Designing a minibinder for a strand edge on an L,D-transpeptidase

An exposed beta strand offers backbone hydrogen bonds to any partner that can line up beside it, but water satisfies those groups too. A binder has to hold a matching strand in place while its side chains suit the greasy and polar surfaces on either side. That is the problem at this site on an L,D-transpeptidase from Hyphomicrobiales. All structures and outcomes here are computed predictions, untested by experiment.

The target sequence: MLFGNAGAQQHAALNQTKQQKPAEQTWPQDAELKGNYPRGAIVINIAERRLYYSLGDGKALVYRVAVGKQGFGWTGQSWVSAMTKNPTWYPTARMQAEGAPRVVAPGPNNPLGPRALYLGWSEYRIHGTNAPHTIGSASSSGCFRMLNADVTDLFERVAIGAPVYVVQ

The starting binder, 63 residues long: DLEEAMKEGLKLAKKLNGQDTLAAFPDSNGKIYKFKLDNKDGKKLTEKELEEIIEEAVKEAQQ

The predicted pose of the binder on its target:
């Protein structure tokens, strides 16, 4: 809170420090989104490692995303076919042979995190993570991963059936 | 067609069974059908229960 008195001077120093530092750490952020994307669409830019939620008219909210190896080479269109809260992870038989358990309950050790958005016509997902240090890079495999707070925020905005575009 | 929509809806419901999920699937004309799986205890629904959910979703969309 800024005022033109002595109390405001003392608080202004603290406010300046807080205002400069937290803005570099917060997501989503307002962004420009080139292209004719309808309001409510999801646009994943693989080269940028960014996920955009379109607000229409070239405006968007942008989040960081980790892009898996298979997603790194893929572009196309899909749609949000399912939205699951607190997903249970069922590793494939191959993953189980490599040491994964048969099932992982929801919780902090679940690699899907607290939310999953499934993409139609594919096995691709947008989901949280139990490894937040990998976000913003191409280090993850197979899916589009987000920080848990970010995917939870996105989940509250997305309508089931929303179009999804994956671009380079 | 209606039979294809039922088939695709049931396939999706079986995949998501046991989870707290809102789901949507299209028919060949682009019409969207929606359903919810409300699984509070992690208990999976029977195939008959899933069929009933999908049948209701399709019937409501046809009205």

In the starting model, binder Asp20, Leu22 and Ala24 pair backbone to backbone with target Lys85, Met83 and Ser81. The binder's first helix lies alongside, with Lys15 forming a salt bridge to target Glu123 and Leu16 resting on target Ala82 and Tyr118. Each trial alters the best design so far, called the template, and is judged against it.

1. Binder glutamate 8, in the first helix, changes to arginine. The glutamate has no lasting contact with the target. Compared with the template, the change is predicted to enhance affinity, and it is carried forward. Arg8 lies against target Trp121, and binder Lys15 and Thr21 gain hydrogen bonds to the target backbone. A long, positively charged side chain probably suits the electron-rich tryptophan ring.

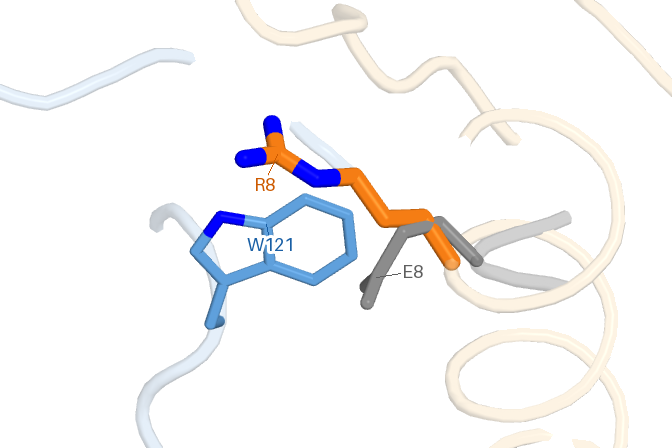
Glutamate 8 to arginine beside target Trp121, with the old side chain in gray, the new one in orange and the target in blue. These views use one predicted model apiece and draw its polar contacts as dashes; the text goes by what most predictions agree on, which may be fewer bonds.

2. Binder glycine 18 changes to histidine. This loop glycine only grazes target Thr88 and Tyr90. The predicted effect on binding is negative, so glycine stays. His18 does reach Tyr90, but the backbone bond between binder Asp20 and target Lys85 disappears, as do contacts made by binder Gln19 and Thr21. The loop may need a shape that glycine adopts more easily.

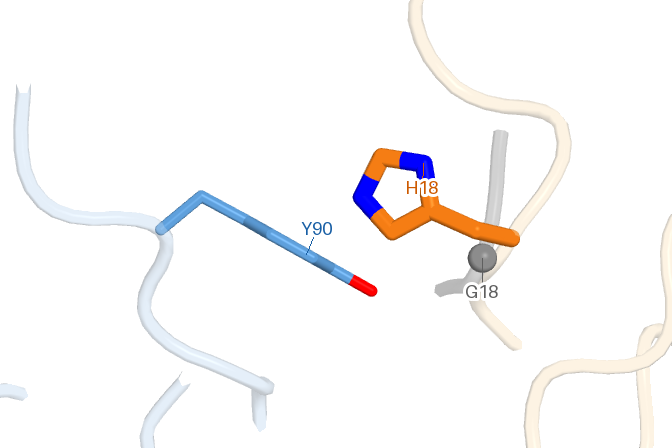
Glycine 18 to histidine, with target Tyr90.

3. In the binder's first strand, threonine 21 changes to arginine. The threonine sits against target Thr84 and hydrogen bonds to it and to the backbone of target Met83. If I had to sum up the prediction in a word, it'd be worse. Arg21 keeps the Thr84 contacts but loses the Met83 bond, and binder Asp20 again unpairs from target Lys85. Threonine, a natural strand former, may hold this stretch in line, and it stays.

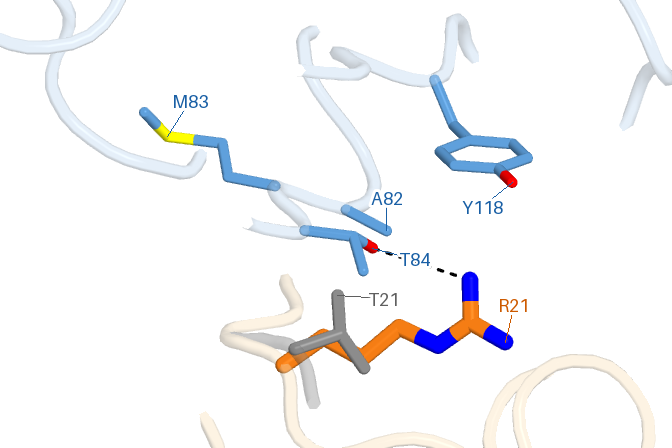
Threonine 21 to arginine, with target Ala82, Met83, Thr84 and Tyr118.

4. Two binder changes come together: leucine 22 to glutamate and asparagine 29 to lysine. Leu22 pairs with target Met83 and leans on target Ile160, while Asn29, in a loop, has no stable target contact. Basically, the pair pushes predicted binding upward, and both enter the template. Glu22 makes the same contacts as leucine, and Lys29 finds no steady partner. The contacts don't explain the gain, and neither change can claim it alone.

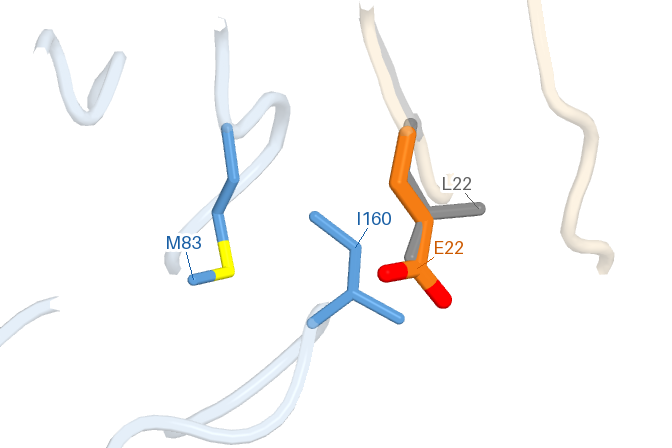
Leucine 22 to glutamate, with target Met83 and Ile160.

5. Binder leucine 12, a helix residue touching target Trp121, changes to methionine. It seems that this change, when placed in the template, is inconsequential for predicted binding, and leucine is retained. Met12 touches the same ring, so one greasy side chain apparently substitutes for another.

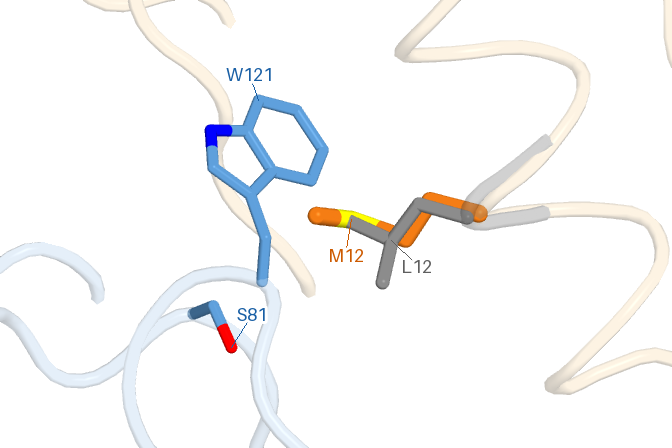
Leucine 12 to methionine, with target Ser81 and Trp121.

6. Binder alanine 23, which sits against target Ala82 from the first strand, changes to methionine. Compared with the template, this is predicted to enhance affinity, and it is adopted. Met23 still meets Ala82, and binder Asp20 settles against target Lys85, although binder Leu16 leaves Ala82 and binder Pro26 leaves target Trp121. The longer, flexible side chain plausibly fills the space over the small target alanine more completely.

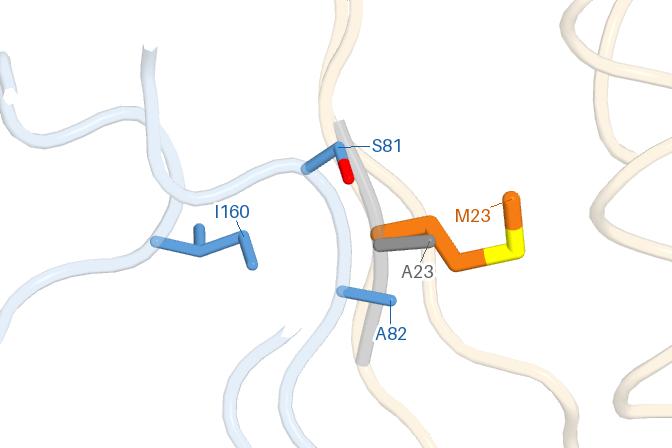
Alanine 23 to methionine, with target Ser81, Ala82 and Ile160.

7. At the same spot over target Ala82, binder methionine 23 changes to tyrosine. The effect on computed binding is strongly negative, and methionine stays. Tyr23 also touches Ala82, so the contacts alone don't account for the drop. A rigid ring with a polar tip may fit poorly where methionine can bend.

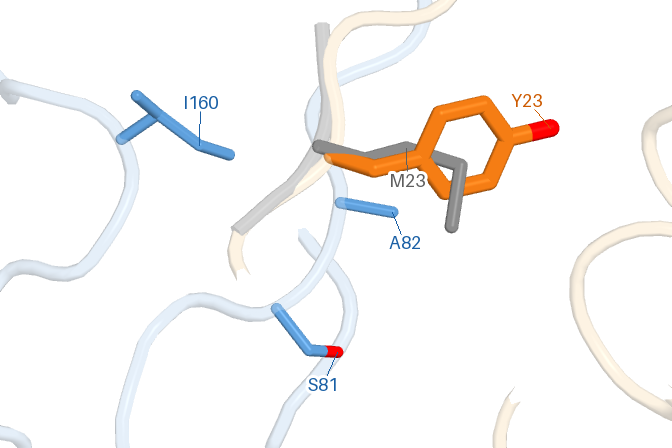
Methionine 23 to tyrosine, with target Ser81, Ala82 and Ile160.

8. Binder arginine 8, lying on target Trp121, changes to lysine. In a word, the predicted result is neutral, and the template keeps arginine. Lys8 lies on the same ring, which supports the idea that length and positive charge matter more here than arginine's particular head group.

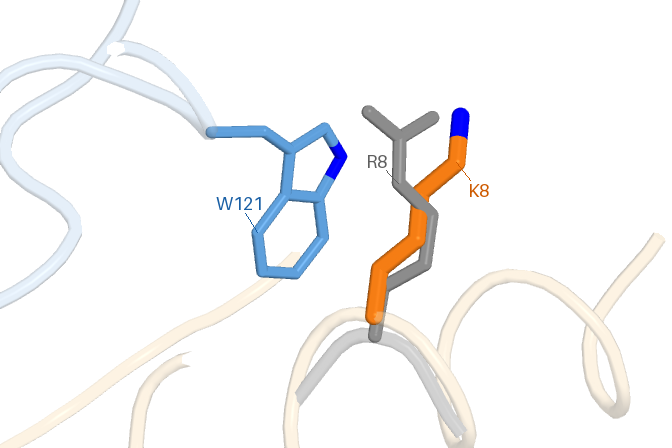
Arginine 8 to lysine, with target Trp121.

9. Binder glutamine 19 changes to isoleucine. From its loop, the glutamine nestles against target Thr84 and Thr88 and hydrogen bonds to the Thr88 backbone. Basically, the change pushes predicted binding sharply downward, and it is dropped. Ile19 touches target Thr84 and Tyr90 but leaves Thr88, and binder Asp20 loses its hold on target Lys85. A branched, nonpolar side chain cannot supply the hydrogen bond, and its shape probably disturbs the loop.

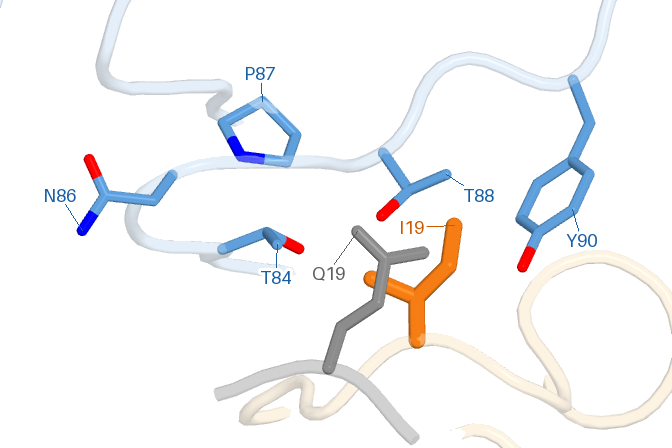
Glutamine 19 to isoleucine, with target Thr84, Thr88 and Tyr90.

10. Binder aspartate 20 changes to glutamate. This loop residue pairs with the backbone of target Lys85 and rests against that residue. The change seems inconsequential for modelled binding, so aspartate remains. Glu20 preserves those contacts and adds a salt bridge to Lys85. Such a bridge may earn little when it must compete with water and restrain flexible side chains.

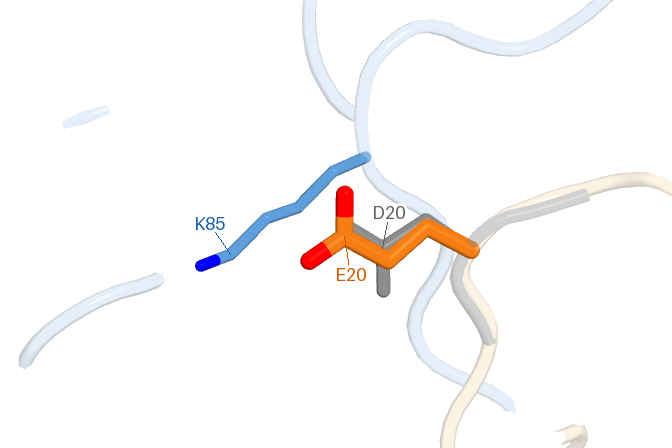
Aspartate 20 to glutamate, with target Lys85.

11. Binder leucine 12 changes to arginine. In the current template, the leucine only brushes target Ser81, Ala82 and Gly120. The change is predicted to preserve affinity, and the template stays as it is. Arg12 lies against target Trp121 and hydrogen bonds to Ser81 and the backbone of target Gly120, Trp121 and Ser122. The cost of stripping water from arginine may cancel what these bonds provide.

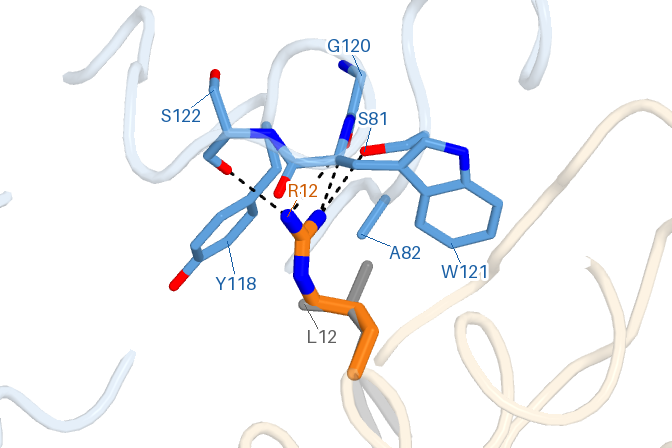
Leucine 12 to arginine, with target Ser81, Gly120, Trp121 and Ser122.

12. Binder threonine 21, now hydrogen bonded just to target Thr84, changes to glutamine. The predicted effect on binding is negative, so threonine is kept. Gln21 holds that bond and presses on Thr84, and the binder helix picks up contacts with target Trp121 and Ser81. However, binder Lys15 loses its salt bridge and binder Asp20 parts from target Lys85. As with arginine, a longer side chain here seems to unsettle the neighboring backbone pairing.

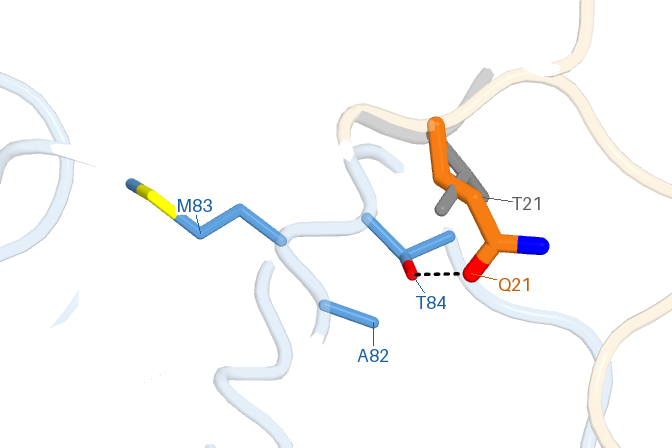
Threonine 21 to glutamine, with target Ala82, Met83 and Thr84.

13. Binder glutamine 19, which touches target Thr84 and Thr88 and bonds to the latter's backbone, changes to histidine. If I had to sum up the prediction, it'd be far worse, and glutamine stays. His19 retains those contacts and adds target Pro87 and Tyr90, so no missing contact explains the result. Taken with isoleucine, it suggests that this position needs a slender, flexible side chain, and that the hydrogen bond alone is not enough.

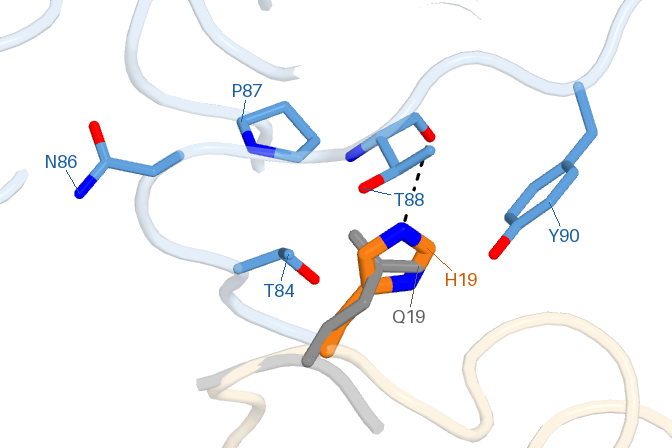
Glutamine 19 to histidine, with target Thr84, Pro87, Thr88 and Tyr90.

14. Binder leucine 12, in glancing contact with target Ser81, Ala82 and Gly120, changes to isoleucine. Basically, this moves predicted binding nowhere, and it is not adopted. Ile12 reaches target Trp121, as methionine and arginine do, with no more benefit. The position appears to tolerate quite different side chains.

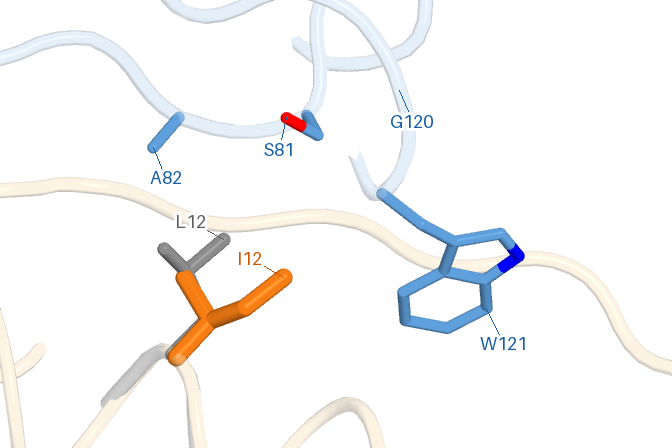
Leucine 12 to isoleucine, with target Ser81, Ala82, Gly120 and Trp121.

15. Binder arginine 8, the helix partner of target Trp121, changes to threonine. Placed in the template, this seems highly unfavorable to predicted binding, so arginine stays. Thr8 still touches the tryptophan, so contact as such doesn't explain the difference. Threonine lacks the reach and charge that arginine and lysine share, which probably matters, and its branched shape is also less at home in a helix.

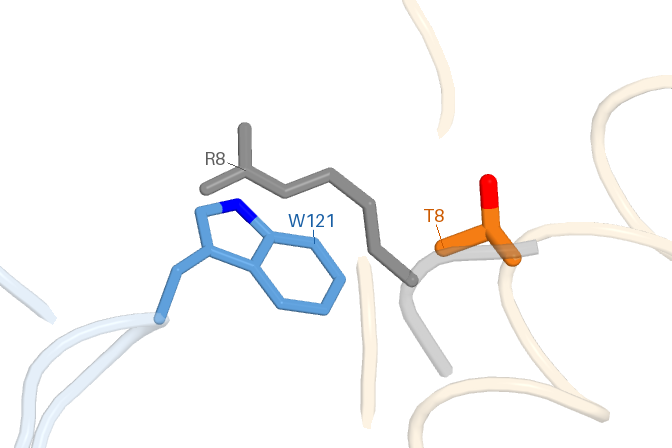
Arginine 8 to threonine, with target Trp121.

16. Binder phenylalanine 25, a first-strand residue resting on target Trp121, changes to tryptophan. Compared with the template, this is predicted to reduce affinity, and it is set aside. Trp25 keeps that contact and binder Lys15 reaches target Tyr118, but binder Met23 comes off target Ala82. The bigger ring may disrupt the packing nearby.

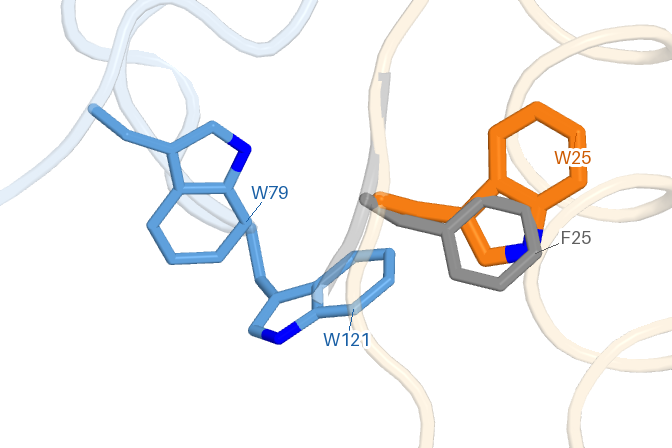
Phenylalanine 25 to tryptophan, with target Trp79 and Trp121.

17. Two neighbors in the binder strand change together: glutamate 22 to leucine and methionine 23 to serine. Glu22 pairs with target Met83 and touches target Ile160, while Met23 covers target Ala82. Their joint effect on predicted binding is strongly negative, and neither is kept. The new residues hold the same contacts, and binder Lys15, Leu16 and Gly18 gain others, but binder Asp20 releases target Lys85 and binder Thr21 loses its bond to target Thr84. Small, polar serine may underfill methionine's space, though the return to leucine could also contribute.

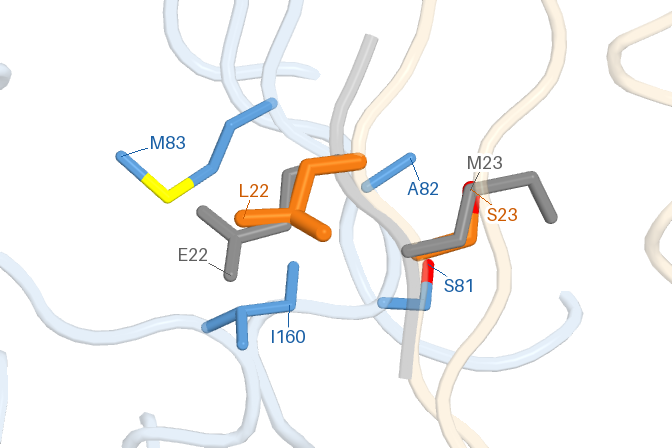
Glutamate 22 to leucine and methionine 23 to serine, with target Ser81, Ala82, Met83 and Ile160.

18. Binder glutamine 19, set against target Thr84 and Thr88 and bonded to the Thr88 backbone, changes to glutamate. Summed up in a word, the prediction is neutral, and glutamine remains. Glu19 keeps those contacts and adds a hydrogen bond to the Thr88 side chain. Glutamate has nearly glutamine's shape, which likely explains why it is tolerated where isoleucine and histidine are not.

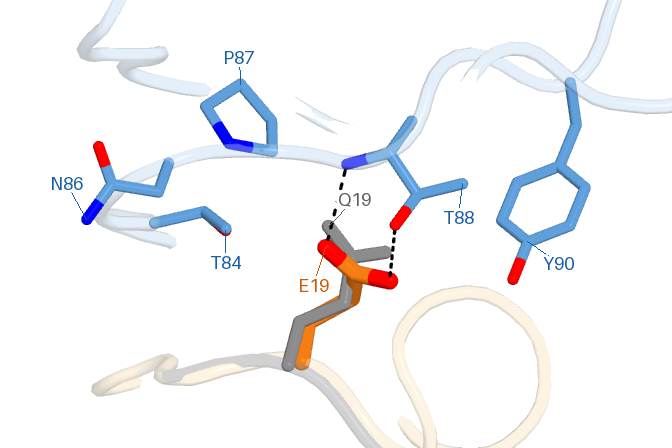
Glutamine 19 to glutamate, with target Thr84, Thr88 and Tyr90.

The best design overall is the template from trial 6. It combines glutamate 8 to arginine, leucine 22 to glutamate, alanine 23 to methionine and asparagine 29 to lysine. It is predicted to bind far better than the starting design, and its interface is modelled with confidence.

Its sequence: DLEEAMKRGLKLAKKLNGQDTEMAFPDSKGKIYKFKLDNKDGKKLTEKELEEIIEEAVKEAQQ

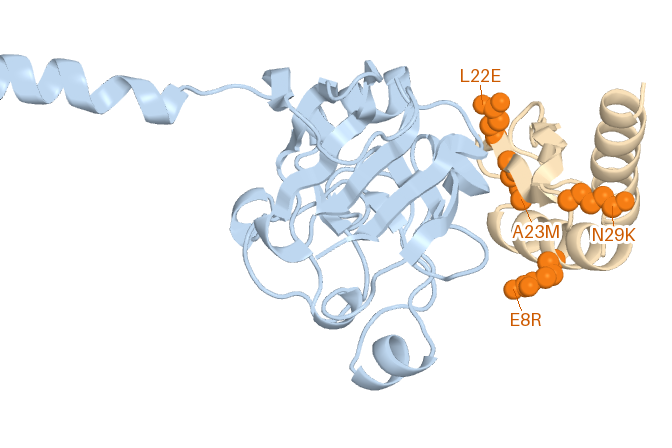
The whole final complex, with the target in pale blue, the binder in pale orange and the side chains that differ from the start as orange spheres.

So what does this target want? The predictions favor a binder whose positions 20, 22 and 24 pair with the backbone of target Lys85, Met83 and Ser81. The Lys85 end looks fragile, since it comes undone in many of the poorer designs. Near it, the favored binder residues are glycine at 18, a slender polar glutamine or glutamate at 19, and threonine at 21. Flexible, hydrophobic methionine at 23 suits target Ala82, while target Trp121 is best served by arginine or lysine at 8 and phenylalanine at 25. Binder Glu22 and Lys29 are supported only as a pair. Binder Lys15, Leu16, Pro26 and Lys34 meet target Glu123, Tyr118, Trp79 and Ile160, respectively, though no trial varies them.

The predictions disfavor threonine at binder position 8, histidine at 18, branched or ring-shaped side chains at 19, long ones at 21, and bulkier aromatics at 23 and 25. Extra hydrogen bonds from position 12 or a salt bridge from position 20 bring no clear predicted gain, and new contacts elsewhere look like a poor trade whenever they cost the backbone pairing.